Biochemist: The surface this minibinder covers is a patch of helix, loop and strand on a Nocardia antibiotic biosynthesis monooxygenase.

The target sequence is MNHPDLAGIVLARHQVDDPEHQQFMAARLAERDLPPGLAAVIVLLDLRGTAVLTQELWTIPPTATTVFRPRHSLIFDPDGASDCTVVTTFTFPTDRDAAAWTDLLAEALRSHPAEGLLAQRLSTHGDSVLNCSDWTAPAAHQAFIENTPDTAAWHRVSNYPGLTHGPGARCRVYRPGEF

The starting binder is MTAEEFLDDLLSKIPDEEAAERVRRLFEKFMRSAAASGLITEPEAVERFRAMILGDSDDDAVVEAAR

Computed backbone of the complex, before any changes:
């Protein structure tokens, strides 16, 4: 989903006990009213059935504690159908490292796009990065992880000093009326 | 803990043999990338791999990730 002119993105994770609770939680979160400035709420079903994630897409600055600011939006196939959205967070020793790393990742993917990668969105909050990517399928994402390029550019991205992996999730977008 | 000791411990927690083999290959590729880069040490690479697979989760997350 492409939303130009975003001021910020707010991510939340909602734990659930089983896939039935996951569906109920997703429906409740999708039914929210959208106040002025909130352009969309993307509701994501974790593929393990353990969580629902929400991404609030704001066109004005939200008041949340952690607000990610868009930095890169790469569209590789605007017409492709996505069956998997991967949400991952990363932290770095400094905010400059977070910014530099997102630039390195964007350039590496631009130069050597991954098979099955439809879109990549990178945003930052201080020393943290929110990475959201749309894939044709979960298997495409898994294949990319297993077959990352053996290039200097990718080695710099993967082995960036001080990078810490935060929580990640493979998800499917919740679409009301299709459950 | 050496890289090999970490890997043996991790794989012991993955009951599905095909999943365990995929994790082994991924770990080995990850460690080769770290060595080729020269940017981080072997202990740093092991810890980063552990964080990527487990995040902040416990041993149950390892089992779920391997599925």
């Amino acid at each position: 989903m492409n939303h130009p002119d975003l001021a910020g993105i707010v991510l939340a994770r909602h734990q659930v006990d089983d896939p039935e609770h996951q569906q109920f939680m997703a429906a409740r979160l999708a039914e929210r009213d959208l106040p002025p400035g909130l352009a969309a709420v993307i509701v994501l079903l974790d593929l393990r059935g353990t969580a629902v994630l929400t991404q609030e897409l704001w066109t004005i600055p939200p008041t949340a504690t952690t607000v990610f600011r868009p930095r890169h939006s790469l569209i590789f196939d605007p017409d492709g159908a996505s069956d998997c959205t991967v949400v991952t967070t990363f932290t770095f020793p400094t905010d400059r490292d977070a910014a530099a790393w997102t630039d390195l990742l964007a350039e590496a993917l631009r130069s050597h796009p991954a098979e099955g990668l439809l879109a990549q969105r990178l945003s930052t909050h201080g020393d943290s990065v929110l990475n959201c990517s749309d894939w044709t399928a979960p298997a495409a994402h898994q294949a990319f992880i297993e077959n990352t390029p053996d290039t200097a550019a990718w080695h710099r991205v993967s082995n960036y000093p001080g990078l810490t992996h935060g929580p990640g999730a493979r998800c499917r977008v919740y679409r009301p009326g299709e459950f | 803990m050496t890289a090999e000791e970490f890997l043996d411990d991790l794989l012991s927690k993955i009951p599905d043999e095909e999943a365990a083999e995929r994790v082994r290959r991924l770990f080995e590729k990850f460690m080769r990338s770290a060595a080729a880069s020269g940017l981080i040490t072997e202990p740093e690479a092991v810890e980063r791999f552990r964080a990527m697979i487990l995040g902040d989760s416990d041993d149950d997350a390892v089992v779920e990730a391997a599925r």

Structural biologist: Every structure and effect here is predicted; none is measured. The binder's second and third helices face the target's stretch from Ile145 to His165. Each mutant is compared with the template, the best design so far.

Biochemist: Binder Leu54 to Ile and Gly55 to Ser alter third-helix residues with no steady target contact. Do they improve binding, or are they a liability?

Structural biologist: They improve predicted binding, so this becomes the template. The binder shifts: Ser55 hydrogen-bonds to the target's Gly168 backbone, Ile54's backbone to target Arg48, and binder Asp58 forms a salt bridge with target Arg170. The gain may come from that whole rearrangement.

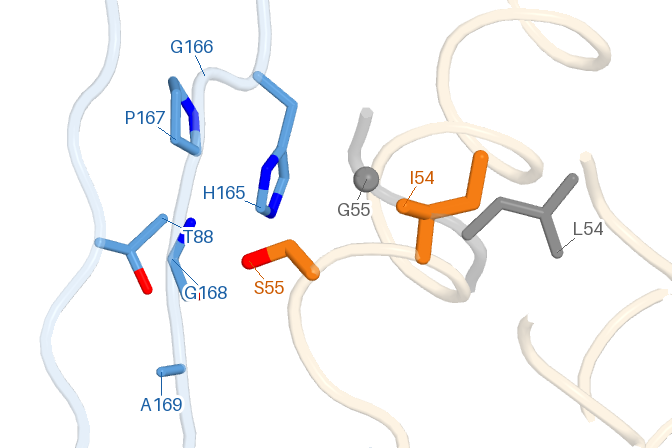
Binder Leu54 to Ile and Gly55 to Ser near target His165 through Ala169, with old side chains gray (overlaid on the new pose), new ones orange and target residues blue. In every panel, a dashed line is a polar contact in that particular model; a bond that most other predictions lack is treated as absent in the text.

Biochemist: Binder Asp56 touches target His141 and, through its backbone, Arg170; fourth-helix Val63 rests against target Arg48. With both changed to Gln, is the mutant going to bind worse?

Structural biologist: No, better, by prediction, and both are kept. Gln56 meets target Thr88, while Gln63 hydrogen-bonds to target Arg48 and binder Asp60 gains a salt bridge to it. Polar partners plausibly suit that arginine, though neither substitution is tested alone.

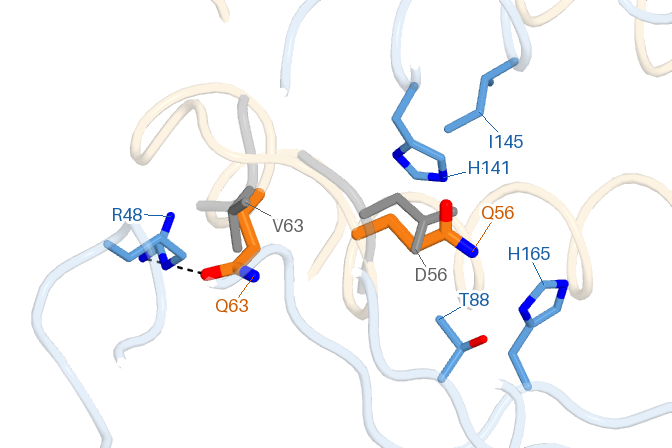
Binder Asp56 to Gln and Val63 to Gln, with target Arg48, Thr88 and His141.

Biochemist: In the second helix, Lys29 lies along target Glu146, Asn147 and Thr148, bonding to the Thr148 backbone; Ala34 grazes target Asn159. Tell me if Lys29 to Arg with Ala34 to Val compromises binding.

Structural biologist: Yes, predicted binding is badly compromised. Arg29 keeps the hydrogen bond but packs only against Asn147, and Val34 still just grazes Asn159. Arginine's broad tip may fit poorly, or valine may strain the helix.

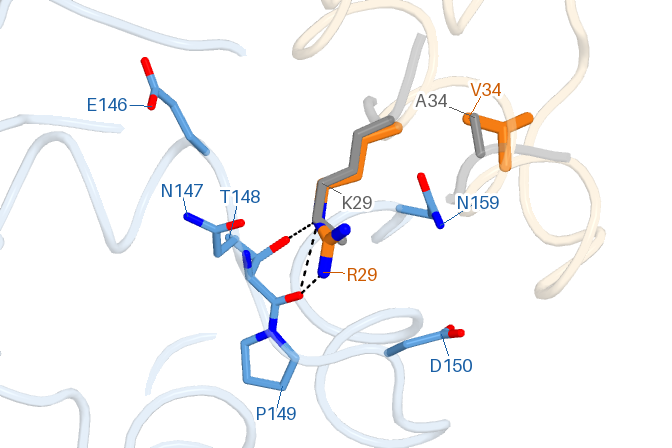
Binder Lys29 to Arg and Ala34 to Val, with target Glu146 through Asp150 and Asn159.

Biochemist: Binder Ala51 touches target His165, and loop residue Asp58 pairs with Arg170. Are Ala51 to Arg and Asp58 to Thr a help or a liability?

Structural biologist: Neither; they're predicted to be neutral, so the template stays. Arg51 reaches target Thr164, and Thr58 touches Arg170 without a salt bridge, suggesting that charge pair is dispensable.

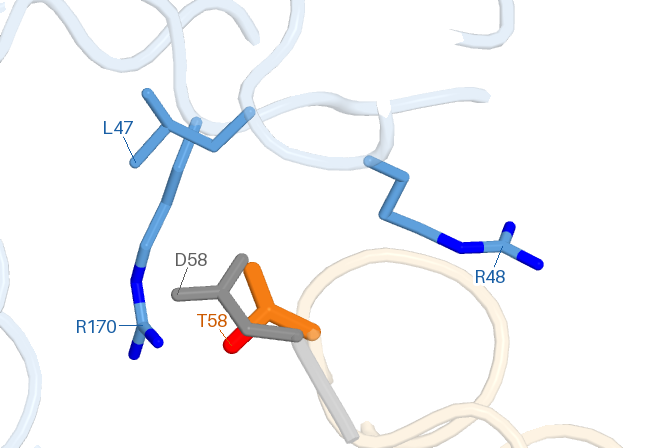
Binder Asp58 to Thr, with target Leu47, Arg48 and Arg170.

Biochemist: The binder's own Arg48, in the third helix, hydrogen-bonds to the backbone of target Ser158, Tyr160 and Leu163; Met52 touches His165. Will Arg48 to Leu with Met52 to Thr bind worse?

Structural biologist: Yes, far worse in the model, which finds no reliable placement. Leucine cannot donate hydrogen bonds to those backbone carbonyls, a likely cause, although Thr52 may contribute.

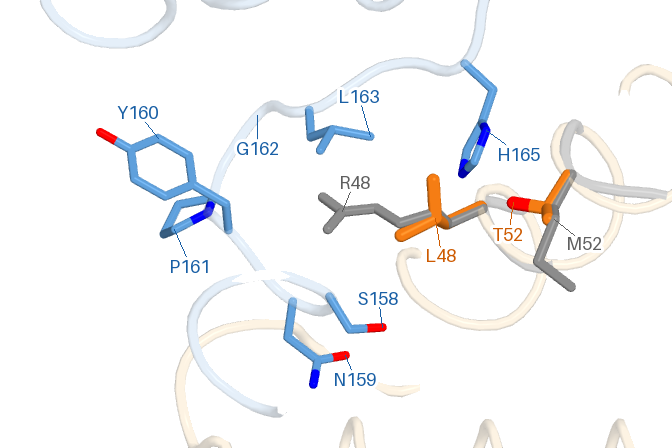
Binder Arg48 to Leu and Met52 to Thr, overlaid on the template's pose beside target Ser158 through Leu163 and His165.

Biochemist: Second-helix Ser33 hydrogen-bonds to target His155 and Asn159. Tell me if Ser33 to Lys, with that loop-binding Arg48 changed to Gln, compromises binding.

Structural biologist: Yes, severely, the prediction says, and the pose is uncertain. Glutamine is shorter than arginine and uncharged, while lysine may crowd serine's site. Either could be responsible.

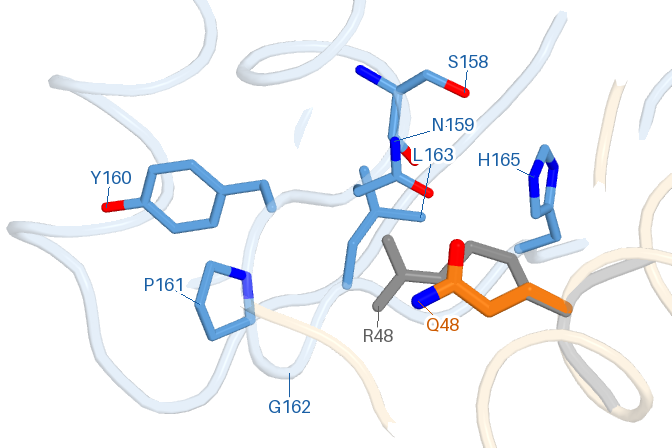
Binder Arg48 to Gln, overlaid on the template's pose beside target Ser158 through Leu163.

Biochemist: What about Ser33 to Leu and Ala34 to Val, both beside target Asn159: improvement or liability?

Structural biologist: A large predicted liability, again without a trustworthy pose. Leucine lacks serine's hydroxyl, which probably matters, but Val34 also appears in the poor Arg29 mutant, so it remains a suspect.

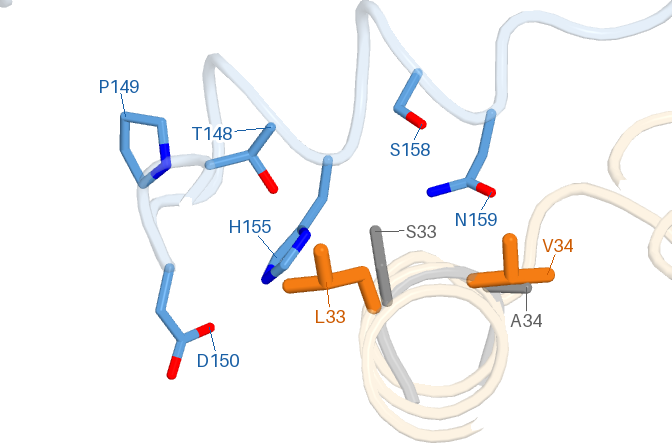
Binder Ser33 to Leu and Ala34 to Val, overlaid on the template's pose near target His155 and Asn159.

Biochemist: In the third helix, Val46 makes no steady target contact and Gln56 touches Thr88. Is the Val46 to Ile, Gln56 to Tyr mutant going to bind worse?

Structural biologist: No, it's predicted to bind better and becomes the template. Tyr56 packs against target Val86, Thr88, His141, Ile145, His165, Gly168 and Arg170, and hydrogen-bonds to Thr88 and, by its backbone, Arg170. Binder Met52 moves to Ile145, and Asp58 loses its salt bridge. The ring filling a space between strands and helix is the likely benefit, though Ile46, still without contacts, might help internally.

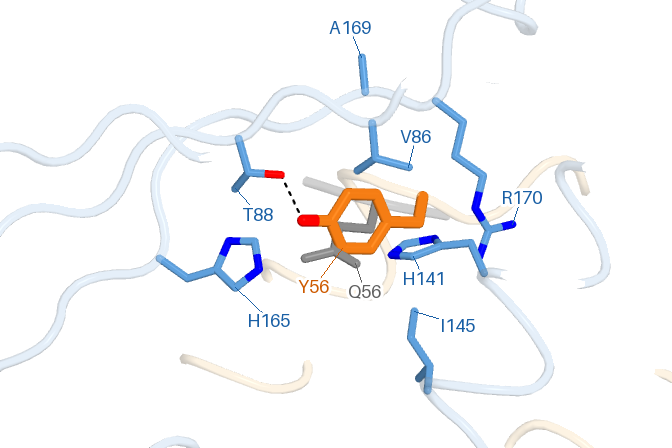
Binder Gln56 to Tyr, with target Val86, Thr88, His141, Ile145, His165 and Arg170.

Biochemist: Binder Ala36 brushes target His155, and loop residue Ser57 brushes target Arg48. Tell me if Ala36 to Gly with Ser57 to Phe compromises binding.

Structural biologist: No, predicted binding is intact, but no better, so neither is kept. Gly36 makes no steady contact. Phe57 and Asp58 reach target Gln142, while binder Leu26 and Lys29 lose some packing, perhaps an even trade.

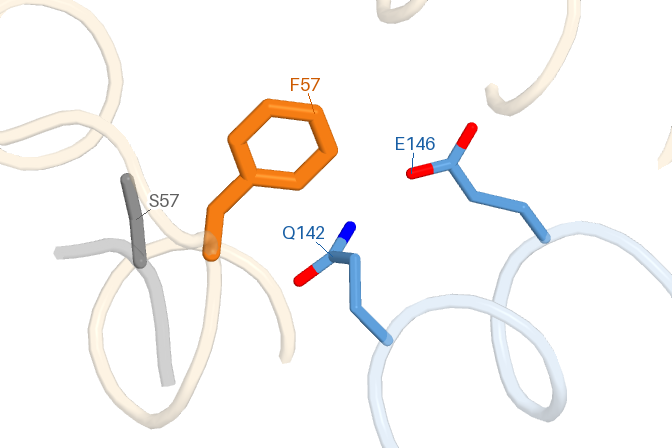
Binder Ser57 to Phe, with target Gln142 and Glu146.

Biochemist: Binder Ala51 sits against target His165, and Gln63 now simply packs against target Arg48. Do Ala51 to Lys and Gln63 to Met help or hurt?

Structural biologist: Neither; the prediction is neutral and the template stands. Both keep their partners, so these positions seem tolerant.

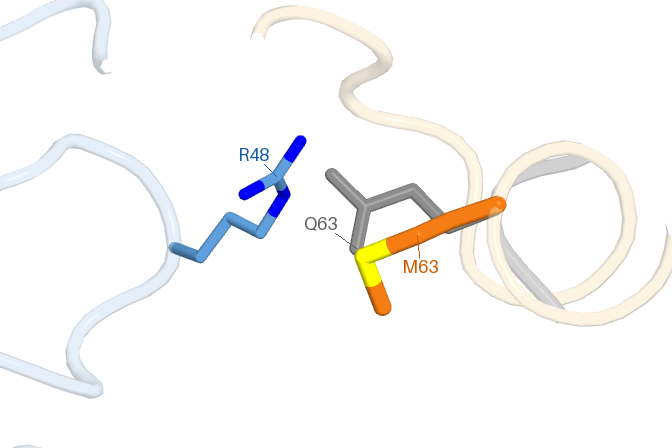
Binder Gln63 to Met, with target Arg48.

Biochemist: Binder Lys29 follows target Glu146 through Thr148, and Ser55 bonds to the Gly168 backbone. Will Lys29 to Gly with Ser55 to Glu bind worse?

Structural biologist: Yes, much worse, as modelled. Glu55 keeps the bond and touches target Pro167, but Gly29 has no steady contact. That loss, plus glycine's tendency to loosen helices, is the likelier explanation.

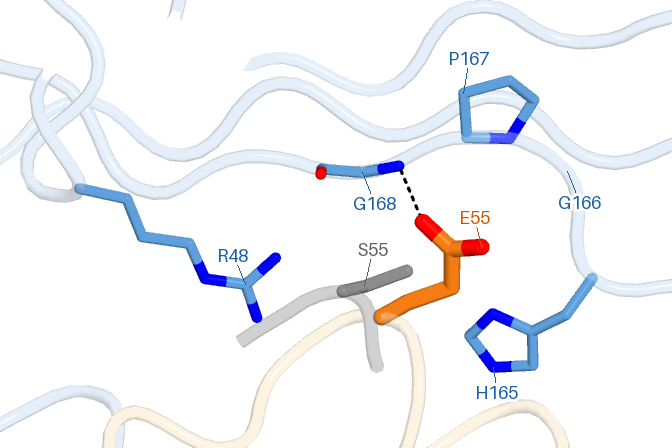
Binder Ser55 to Glu, with target Arg48 and His165 through Gly168.

Biochemist: Now take that same Lys29 to His, and Tyr56, lodged between the target's strands and helix, to Ile. Tell me if that compromises binding.

Structural biologist: No, predicted binding holds about level, and the template is unchanged. His29 retains Glu146, Asn147 and the Thr148 backbone bond, adding another hydrogen bond to Thr148. Ile56 only skims its neighbours. Gains elsewhere, including binder Ala36 and Ser37 against target His155, may compensate, but the contacts don't fully explain it.

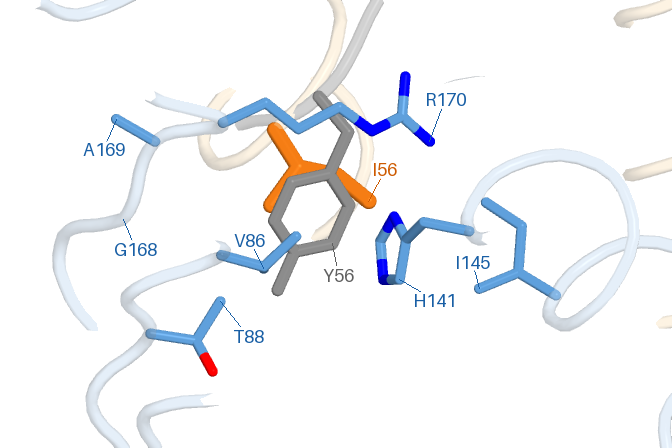
Binder Tyr56 to Ile, with target Val86, Thr88, His141 and Ile145.

Biochemist: Binder Ser55 and Tyr56 both lie against target Gly168. Are Ser55 to Gly and Tyr56 to Asp an improvement or a liability?

Structural biologist: A major predicted liability, with no dependable pose. This removes the serine hydroxyl and puts a charge by greasy Val86 and Ile145. Yet the starting binder has both residues and does dock, so the effect presumably depends on the other substitutions.

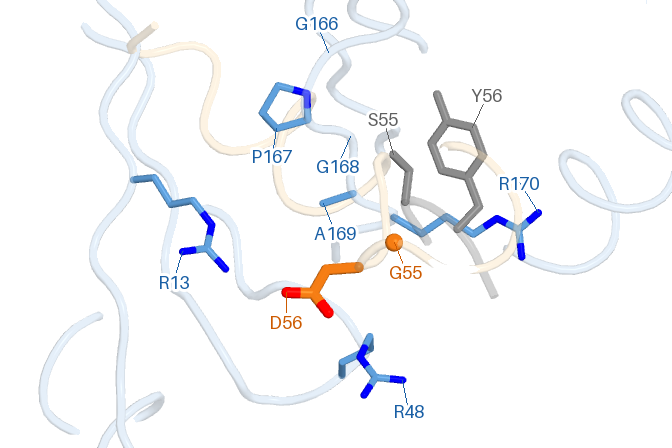
Binder Ser55 to Gly and Tyr56 to Asp, overlaid on the template's pose near target Gly166 through Arg170.

Biochemist: Binder Ser33 holds target His155 and Asn159, and binder Arg48 holds the backbone around Tyr160. Will Ser33 to Arg with Arg48 to Ile bind worse?

Structural biologist: Yes, worse by prediction. Ile48 touches target Leu163 and His165 but loses the backbone bonds, probably a real cost. Arg33 bonds to Thr148 and touches Asp150 and His155, which may help preserve a pose, while binder Lys29 loses its usual contacts.

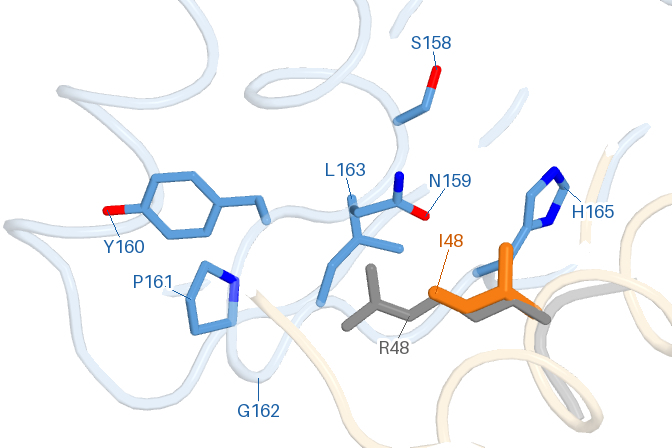
Binder Arg48 to Ile, with target Ser158 through Leu163 and His165.

Biochemist: Binder Ala51 and Ser55 face target His165 and Gly168. Tell me if Ala51 to Ser with Ser55 to Asp compromises binding.

Structural biologist: No, predicted binding is about the same, so neither is kept. Ser51 stays against His165; Asp55 keeps the Gly168 bond and adds one to His165. Burying a charge may offset that gain.

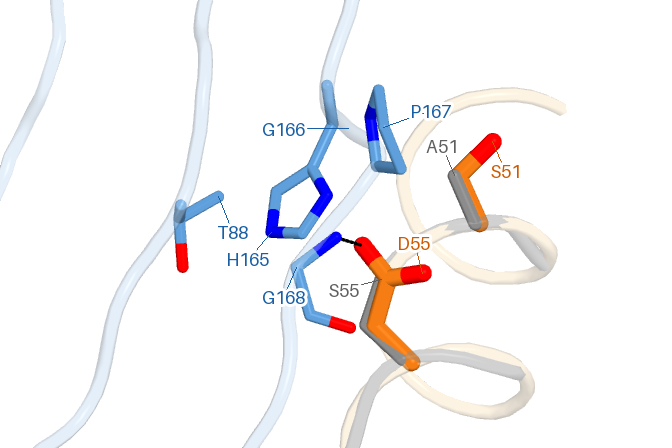
Binder Ala51 to Ser and Ser55 to Asp, with target His165 through Gly168.

Biochemist: Which design is best overall?

Structural biologist: The template carrying Val46 to Ile, Leu54 to Ile, Gly55 to Ser, Asp56 to Tyr and Val63 to Gln. Its predicted binding is far better than the start's, with a confidently modelled interface.

Its sequence is MTAEEFLDDLLSKIPDEEAAERVRRLFEKFMRSAAASGLITEPEAIERFRAMIISYSDDDAVQEAAR

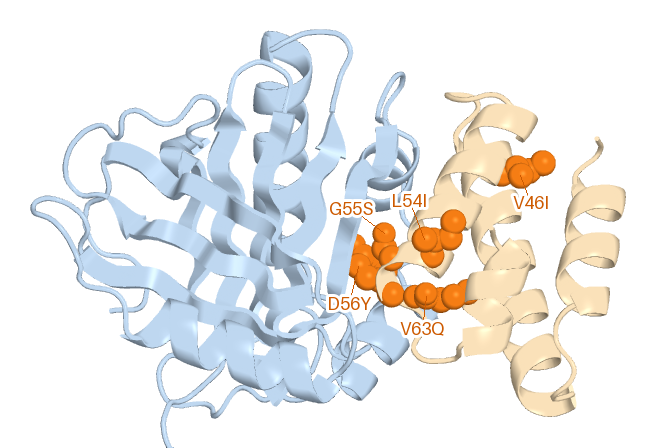
The final complex, target pale blue and binder pale orange, with side chains that differ from the start as orange spheres.

Biochemist: What does this target want from a binder?

Structural biologist: With the caveat that substitutions come in pairs, the predictions favor binder Arg48 bonding to the target's loop backbone, and a small hydroxyl at binder position 33 for target His155 and Asn159. They favor Lys or His at 29, along target Glu146 through Thr148; Ser or Asp at 55, bonding to target Gly168; and Tyr at 56 by target Val86 and Ile145, though Ile serves alongside His29. Binder positions 51, 58 and 63 look forgiving. They argue against replacing binder Arg48 or Ser33, against Gly or Arg at 29 and Val at 34, and against restoring Gly55 and Asp56 together.